# A nanobody against a Neocallimastigaceae ssDNA-binding transcriptional regulator

Target, an ssDNA-binding transcriptional regulator from Neocallimastigaceae: MENKGKVGKVESNEDGSYTIQLDNKRRVQVSNFKNMTFVDIREFYKNSNNEYRPSKKGISLTMDAWKQLKESIVEIDHCIEELKTKN

Starting nanobody (VHH), numbered sequentially along the chain: QVQLVESGGGLVQAGDSLRLSCAASGRDDNYLLDGWFRQALGKEREFVAVIAREGSSTYYTDSVKGRFTISRDNAKNTVYLQMNSLKPEDTAVYYCARTSIVNGDYFRDPEFYDYWGQGTQVTVSS

This is the structural model for those sequences.
Amino acid sequence: MENKGKVGKVESNEDGSYTIQLDNKRRVQVSNFKNMTFVDIREFYKNSNNEYRPSKKGISLTMDAWKQLKESIVEIDHCIEELKTKN
Amino acid sequence: QVQLVESGGGLVQAGDSLRLSCAASGRDDNYLLDGWFRQALGKEREFVAVIAREGSSTYYTDSVKGRFTISRDNAKNTVYLQMNSLKPEDTAVYYCARTSIVNGDYFRDPEFYDYWGQGTQVTVSS
């Protein structure tokens, strides 16, 4: 995976948005649309011009949805732990 | 799945006004933007206007600024395009569309829209 050194690092984009690479193909992007901020989590692909483009596989979260996800992290971790203890 | 149905197209004279509607039905989706695009005969589909789901954040292509207004009635799940001071060059099939992709200015590119209506013809005669 050529980009492993970049995973988790916040990178600024020319349009003022920010990118955090999660793995080889998945990114978090934080961007504005007018006065609204979105957290976008999705797959990216490289087109024939070697440019990375968003795919349709993913989700854009409003700030309200992002807040709810953040507030749910402890419960998500609990669910993960419960699944590990099942045989 | 969301279904989008346009209405309100027709034949009008230059200088007239027309209001397009795009009614959405189906299950709740994770879309963030509603857009209007148009395609004139022999040309590629082009961006006209977009409105965010919250109903006040908009962008327009330059050729329609000041003449067209996109708006949204969330209670009716309907998006409108008010087209004033119509010109013959506005003649096209008008499509409404929805996307969940907000990154950069990709909202101007029809490739990034998930759902499309069937289109409504607008013809502006001189």

All structures and binding outcomes here were predicted by computation, and none was measured experimentally.

## CDR3 beside target D15, CDR2 beside target F33 and M36

The first variant carried G104→R in CDR3, where glycine had only grazed target D15. As far as binding the target went, the mutation was predicted to be highly beneficial, and this variant became the reference, the best design so far and the base for further mutations. The arginine formed a salt bridge with target D15, lay against N13 and S17, and made a hydrogen bond to S17 and a backbone one to S31. A long, positive side chain probably suited this polar, acidic patch. Nearby, binder N103 gained a hydrogen bond to target D40.

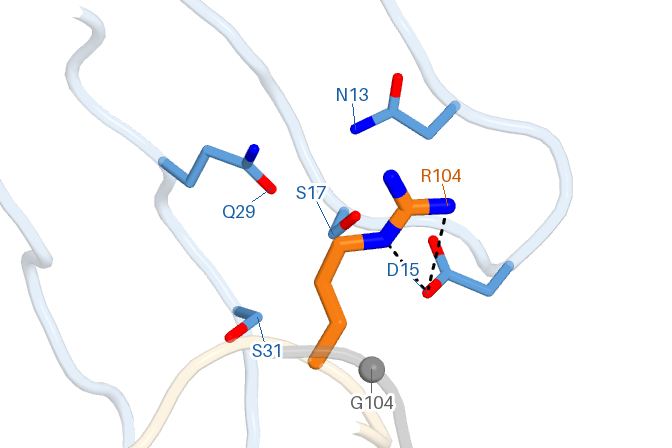
G104→R near target N13, D15, S17 and S31, with the old residue in gray, the new one in orange and target residues in blue. The close-ups each come from a single predicted structure, whose polar contacts are dashed; a bond that most other predictions lack is treated as absent in the text.

The next variant paired Y59→G in CDR2 with Y106→N in CDR3. Y59 had rested on target F33 and K34, hydrogen-bonding to the latter's backbone, while Y106 had covered target P54. Predicted target engagement was greatly reduced relative to the reference. Both replacements only brushed the target. Losing broad aromatic surfaces was the likely cost, though neither mutation was tested alone.

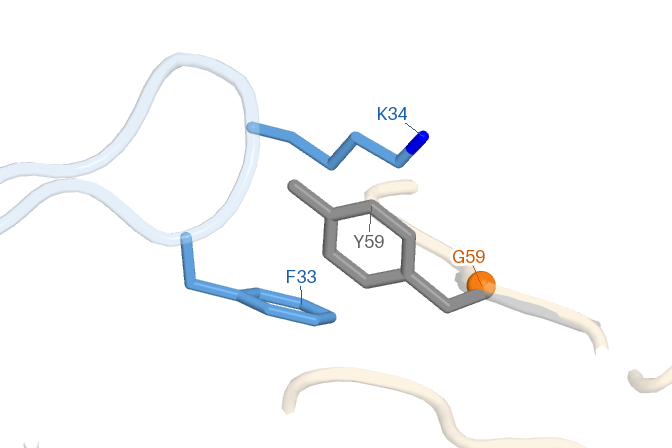
Y59→G with target F33 and K34.

E54→Y replaced a CDR2 glutamate that had leaned on target M36. The direction of predicted binding was sharply downward. The tyrosine contacted target T62 instead, suggesting that the bulky ring could not settle where the glutamate had been.

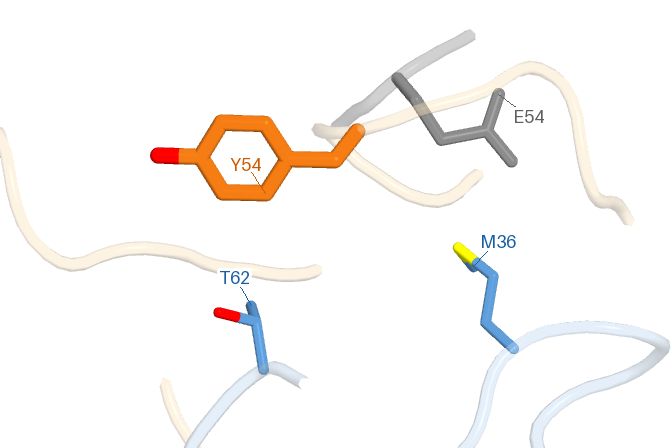
E54→Y with target M36 and T62.

R104→H exchanged the arginine that reached target N13, D15 and S17. For binding, this was predicted to be detrimental. Histidine kept the backbone bond to target S31 and hydrogen-bonded to D15, but lost the salt bridge and the contacts with N13 and S17. Shorter and mostly uncharged, it probably could do only part of arginine's job.

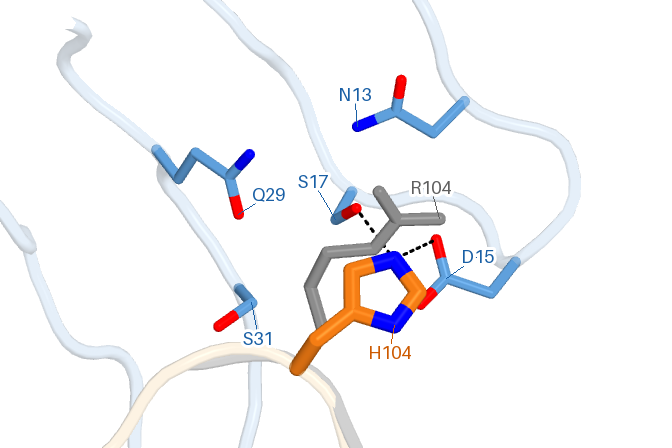
R104→H with target N13, D15, S17 and S31.

A52→I in CDR2 came together with F112→L in CDR3. The alanine had sat against target F33 and M36, and the phenylalanine against target P54. Modelled engagement fell far below that of the reference. L112 still met target P54 and I52 added target F38, but binder V50 and S57 both lost target F33. The larger isoleucine may have crowded its neighbours, although this variant could not separate the two mutations.

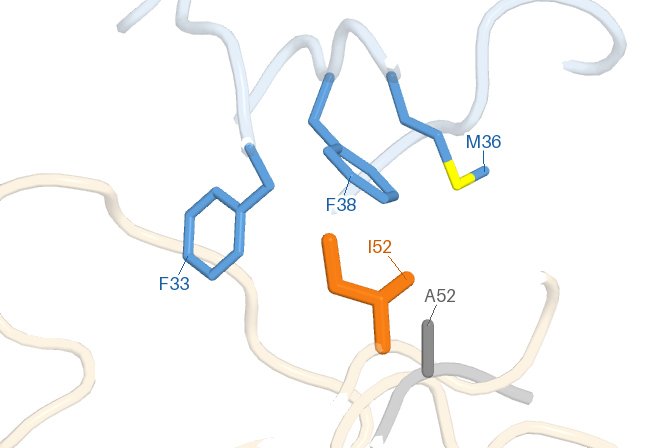
A52→I with target F33, M36 and F38.

## CDR3 on the strands bearing target Q29 and D40

N103→H altered an asparagine that had touched target Q29 and D40 and hydrogen-bonded to D40. Predicted binding moved steeply downward. The variant could not be placed on the target with confidence, so there were no reliable contacts to explain the result.

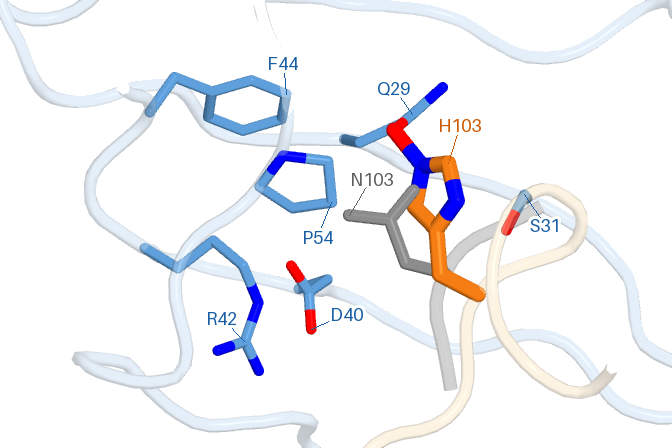
N103→H with target Q29, D40, R42 and P54.

N103→I replaced the same asparagine beside target Q29 and D40 with a branched hydrocarbon side chain. As far as binding went, this was computed to be beneficial, and the variant became the reference. Isoleucine gave up the hydrogen bond but stayed against both residues and also reached target R42 and P54. The wider packing apparently outweighed the lost bond. Even charged residues have carbon-rich stems on which a nonpolar side chain can rest.

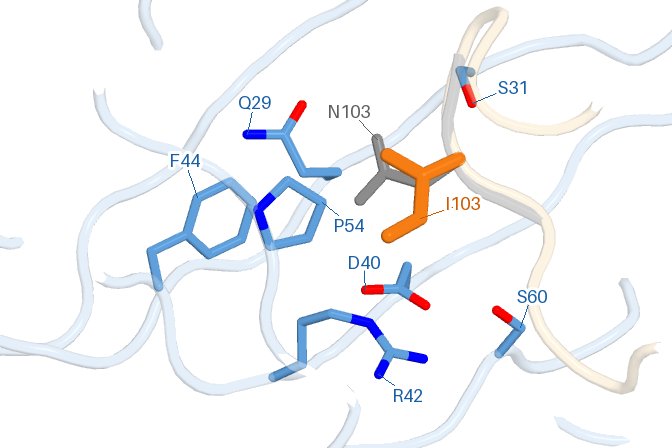
N103→I with target Q29, D40, R42 and P54.

## Around target F33, F38 and the P54–K56 stretch

F107→W and F112→L changed two CDR3 phenylalanines, which had contacted target F33 and P54 respectively. Predicted engagement improved, and both mutations joined R104 and I103 in the reference. Each new residue kept its predecessor's partner. Binder I101 and Y113 gained contacts with target K56, and binder I103 traded target R42 for F44, while binder E111 lost a salt bridge to target R53. The loop may have settled into a better overall fit, but neither mutation could be credited alone.

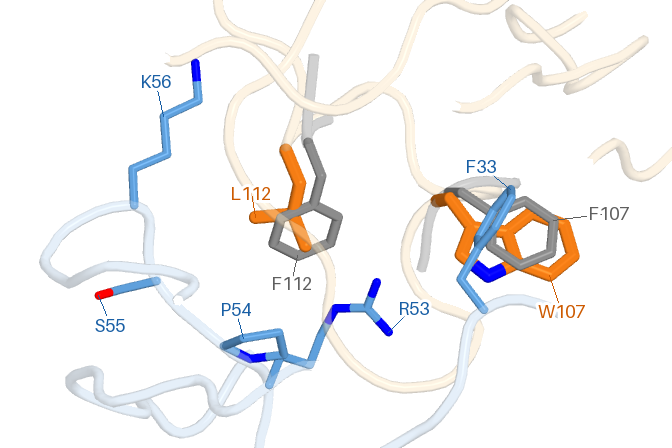
F107→W and F112→L with target F33, R53, P54 and K56.

W107→M and Y113→L followed. The tryptophan had lain on target F33, and Y113 had made a backbone hydrogen bond to target K56. The computed direction for binding was strongly downward. Both contacts survived, but binder A52 and S57 lost target F33, binder E54 lost target M36, and binder D105 came close to the like-charged target D15. One or both aromatic residues may have helped hold the loops in position.

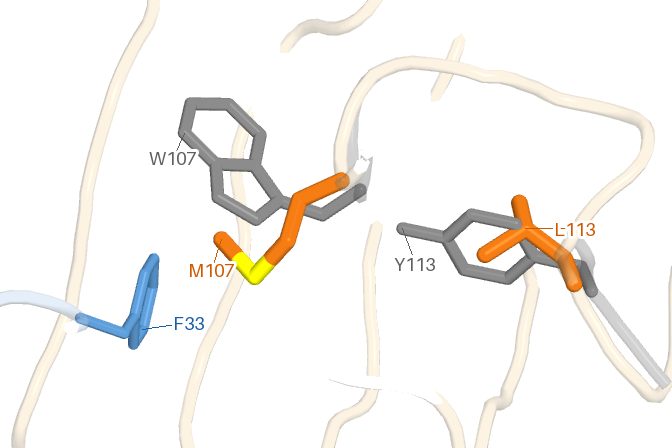
W107→M and Y113→L with target F33.

Another variant combined L32→R in CDR1 with Y106→A, at positions that had touched target F38 and P54 respectively. Where binding was concerned, the pair was predicted to be detrimental. The arginine only skimmed target F38 and T62, and the alanine made no lasting contact. Each mutation gave up nonpolar packing, so either could have been responsible.

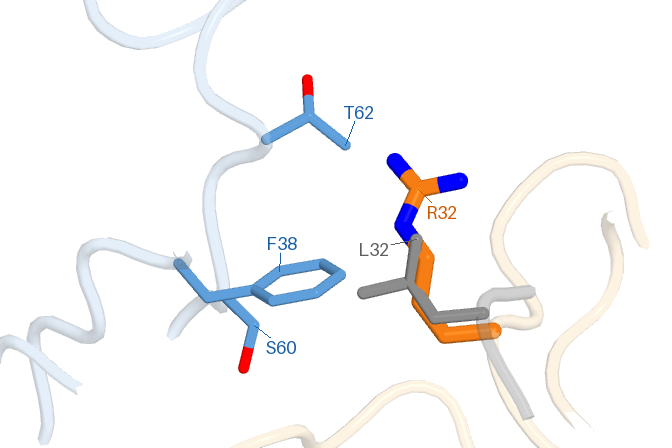
L32→R with target F38, S60 and T62.

E54→D and Y113→N shortened the binder residues that had met target M36 and K56. Expected engagement was much reduced relative to the reference. Both contacts became marginal, and the backbone hydrogen bond at position 113 disappeared. Binder I101 and I103 also lost target K56 and F44 respectively, which suggested a wider disturbance of CDR3.

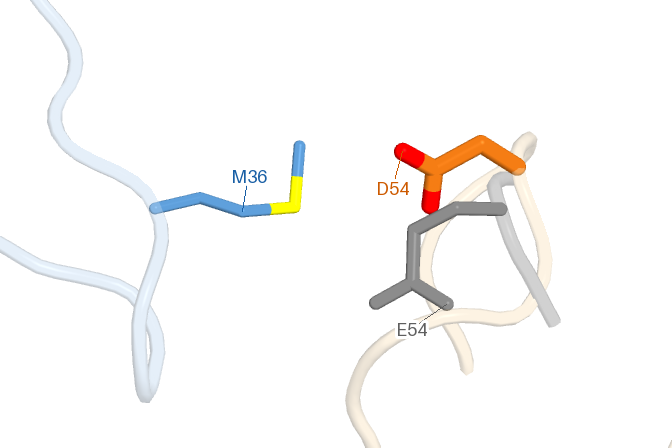
E54→D with target M36.

## CDR3 between target D15 and D40

I103→F and R104→T changed adjacent residues. The isoleucine had nestled among target Q29, D40, F44 and P54, and the arginine had engaged target N13, D15, S17 and S31. Predicted binding dropped steeply. Phenylalanine kept all of isoleucine's partners and added target R42, whereas threonine retained only the backbone bond to target S31. Losing the arginine's interactions was a plausible cause, as with R104→H, but a poor fit of the ring could not be excluded.

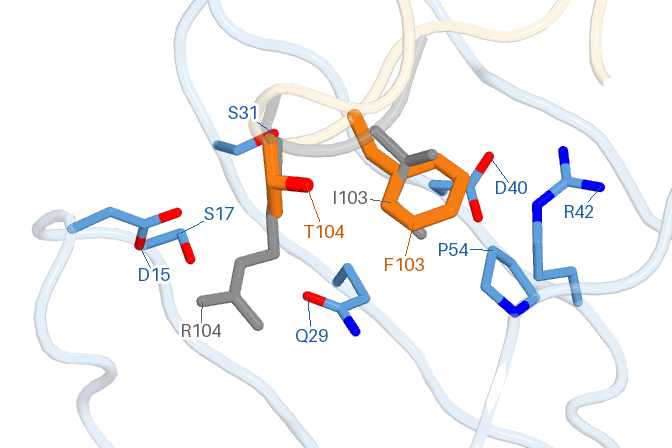
I103→F and R104→T with target D15, S17, Q29, S31 and D40.

I103→V trimmed one carbon from the side chain lying against target Q29, D40, F44 and P54. As far as binding went, the mutation was predicted to be neutral, and the reference kept isoleucine. Valine lost target F44 but held the others, so a compact, branched, nonpolar residue seemed sufficient.

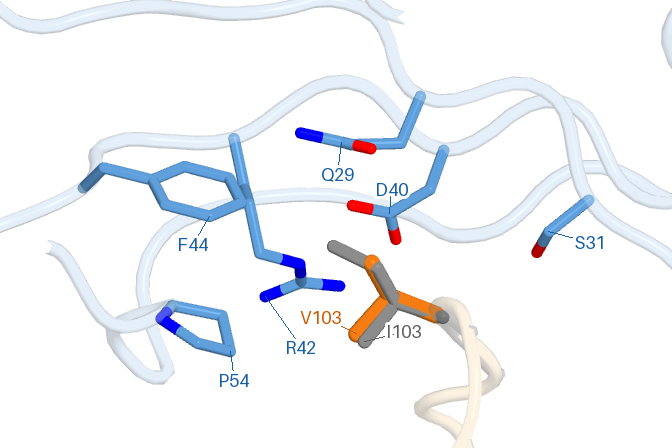
I103→V with target Q29, D40, F44 and P54.

## Contacts with target M36, F38 and R53

E54→D was then made alone, shortening the glutamate beside target M36. Modelled engagement was comparable to that of the reference, which stayed unchanged. Aspartate hardly reached M36, so that contact appeared dispensable. By inference, the earlier loss with E54→D and Y113→N came from Y113→N or from the combination. Likewise, E54→Y had probably suffered from added bulk or lost charge more than from leaving target M36.

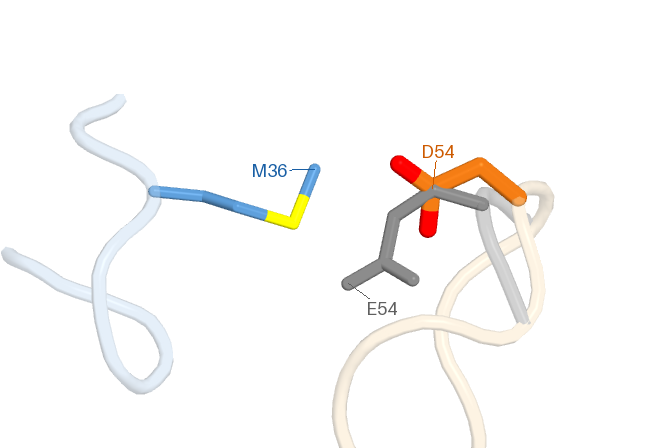
E54→D beside target M36.

L32→M replaced the CDR1 leucine that rested on target F38. Predicted binding moved in neither direction to any clear degree, and leucine was retained. Methionine kept target F38 and added S60 and T62. Either nonpolar side chain seemed to cover the ring adequately, and the extra contacts brought no evident gain.

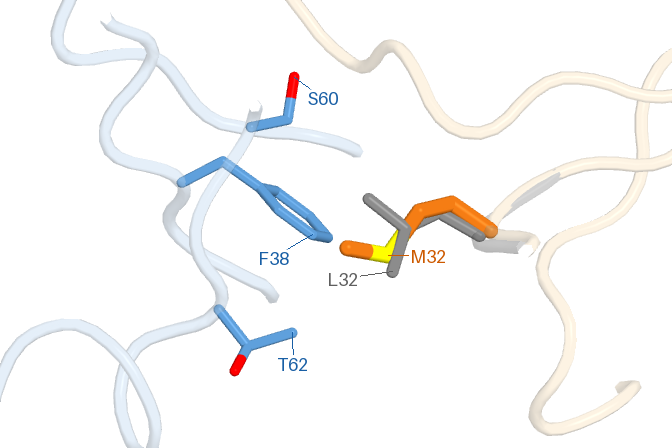
L32→M with target F38, S60 and T62.

D109→E lengthened a CDR3 aspartate that formed a salt bridge with target R53. For binding, the mutation was computed to be neutral, and it was not carried forward. Glutamate made the same bridge, presumably because the flexible side chains could absorb the extra length.

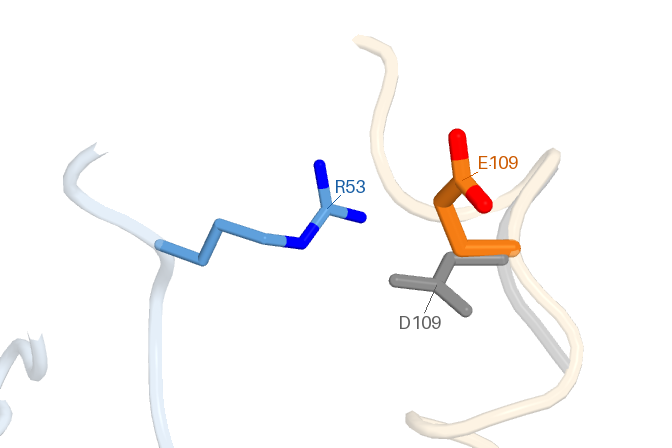
D109→E with target R53.

## The whole interface

The best design carried G104→R, N103→I, F107→W and F112→L, all in CDR3. It was predicted to bind far better than the starting nanobody, with a confidently modelled interface.

Its sequence: QVQLVESGGGLVQAGDSLRLSCAASGRDDNYLLDGWFRQALGKEREFVAVIAREGSSTYYTDSVKGRFTISRDNAKNTVYLQMNSLKPEDTAVYYCARTSIVIRDYWRDPELYDYWGQGTQVTVSS

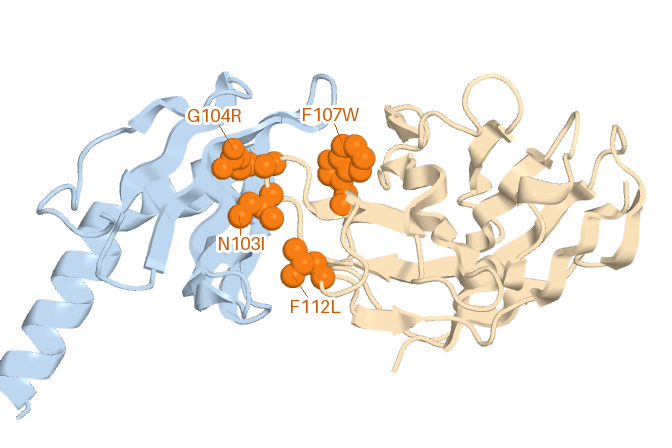
The final complex, with the target in pale blue, the binder in pale orange and the side chains that differ from the start as orange spheres.

The predictions favored a long, positive side chain at binder position 104, where arginine reached target D15 and S17, and a compact, branched, nonpolar one at 103, either isoleucine or valine. They also favored W107 and L112 as a pair, against target F33 and P54. Keeping the binder's tyrosines at 59, 106 and 113 and its small residue at 52 looked preferable, though that evidence came from double mutations. There was latitude for leucine or methionine at 32, and for either acidic residue at 54 and 109.

The predictions disfavored histidine at 103 or 104, tyrosine at 54, and the variants that replaced contacting tyrosines with smaller residues. Overall, they favored side chains matched in size and chemistry to each patch of the target, while simply touching more residues was no guarantee of a gain.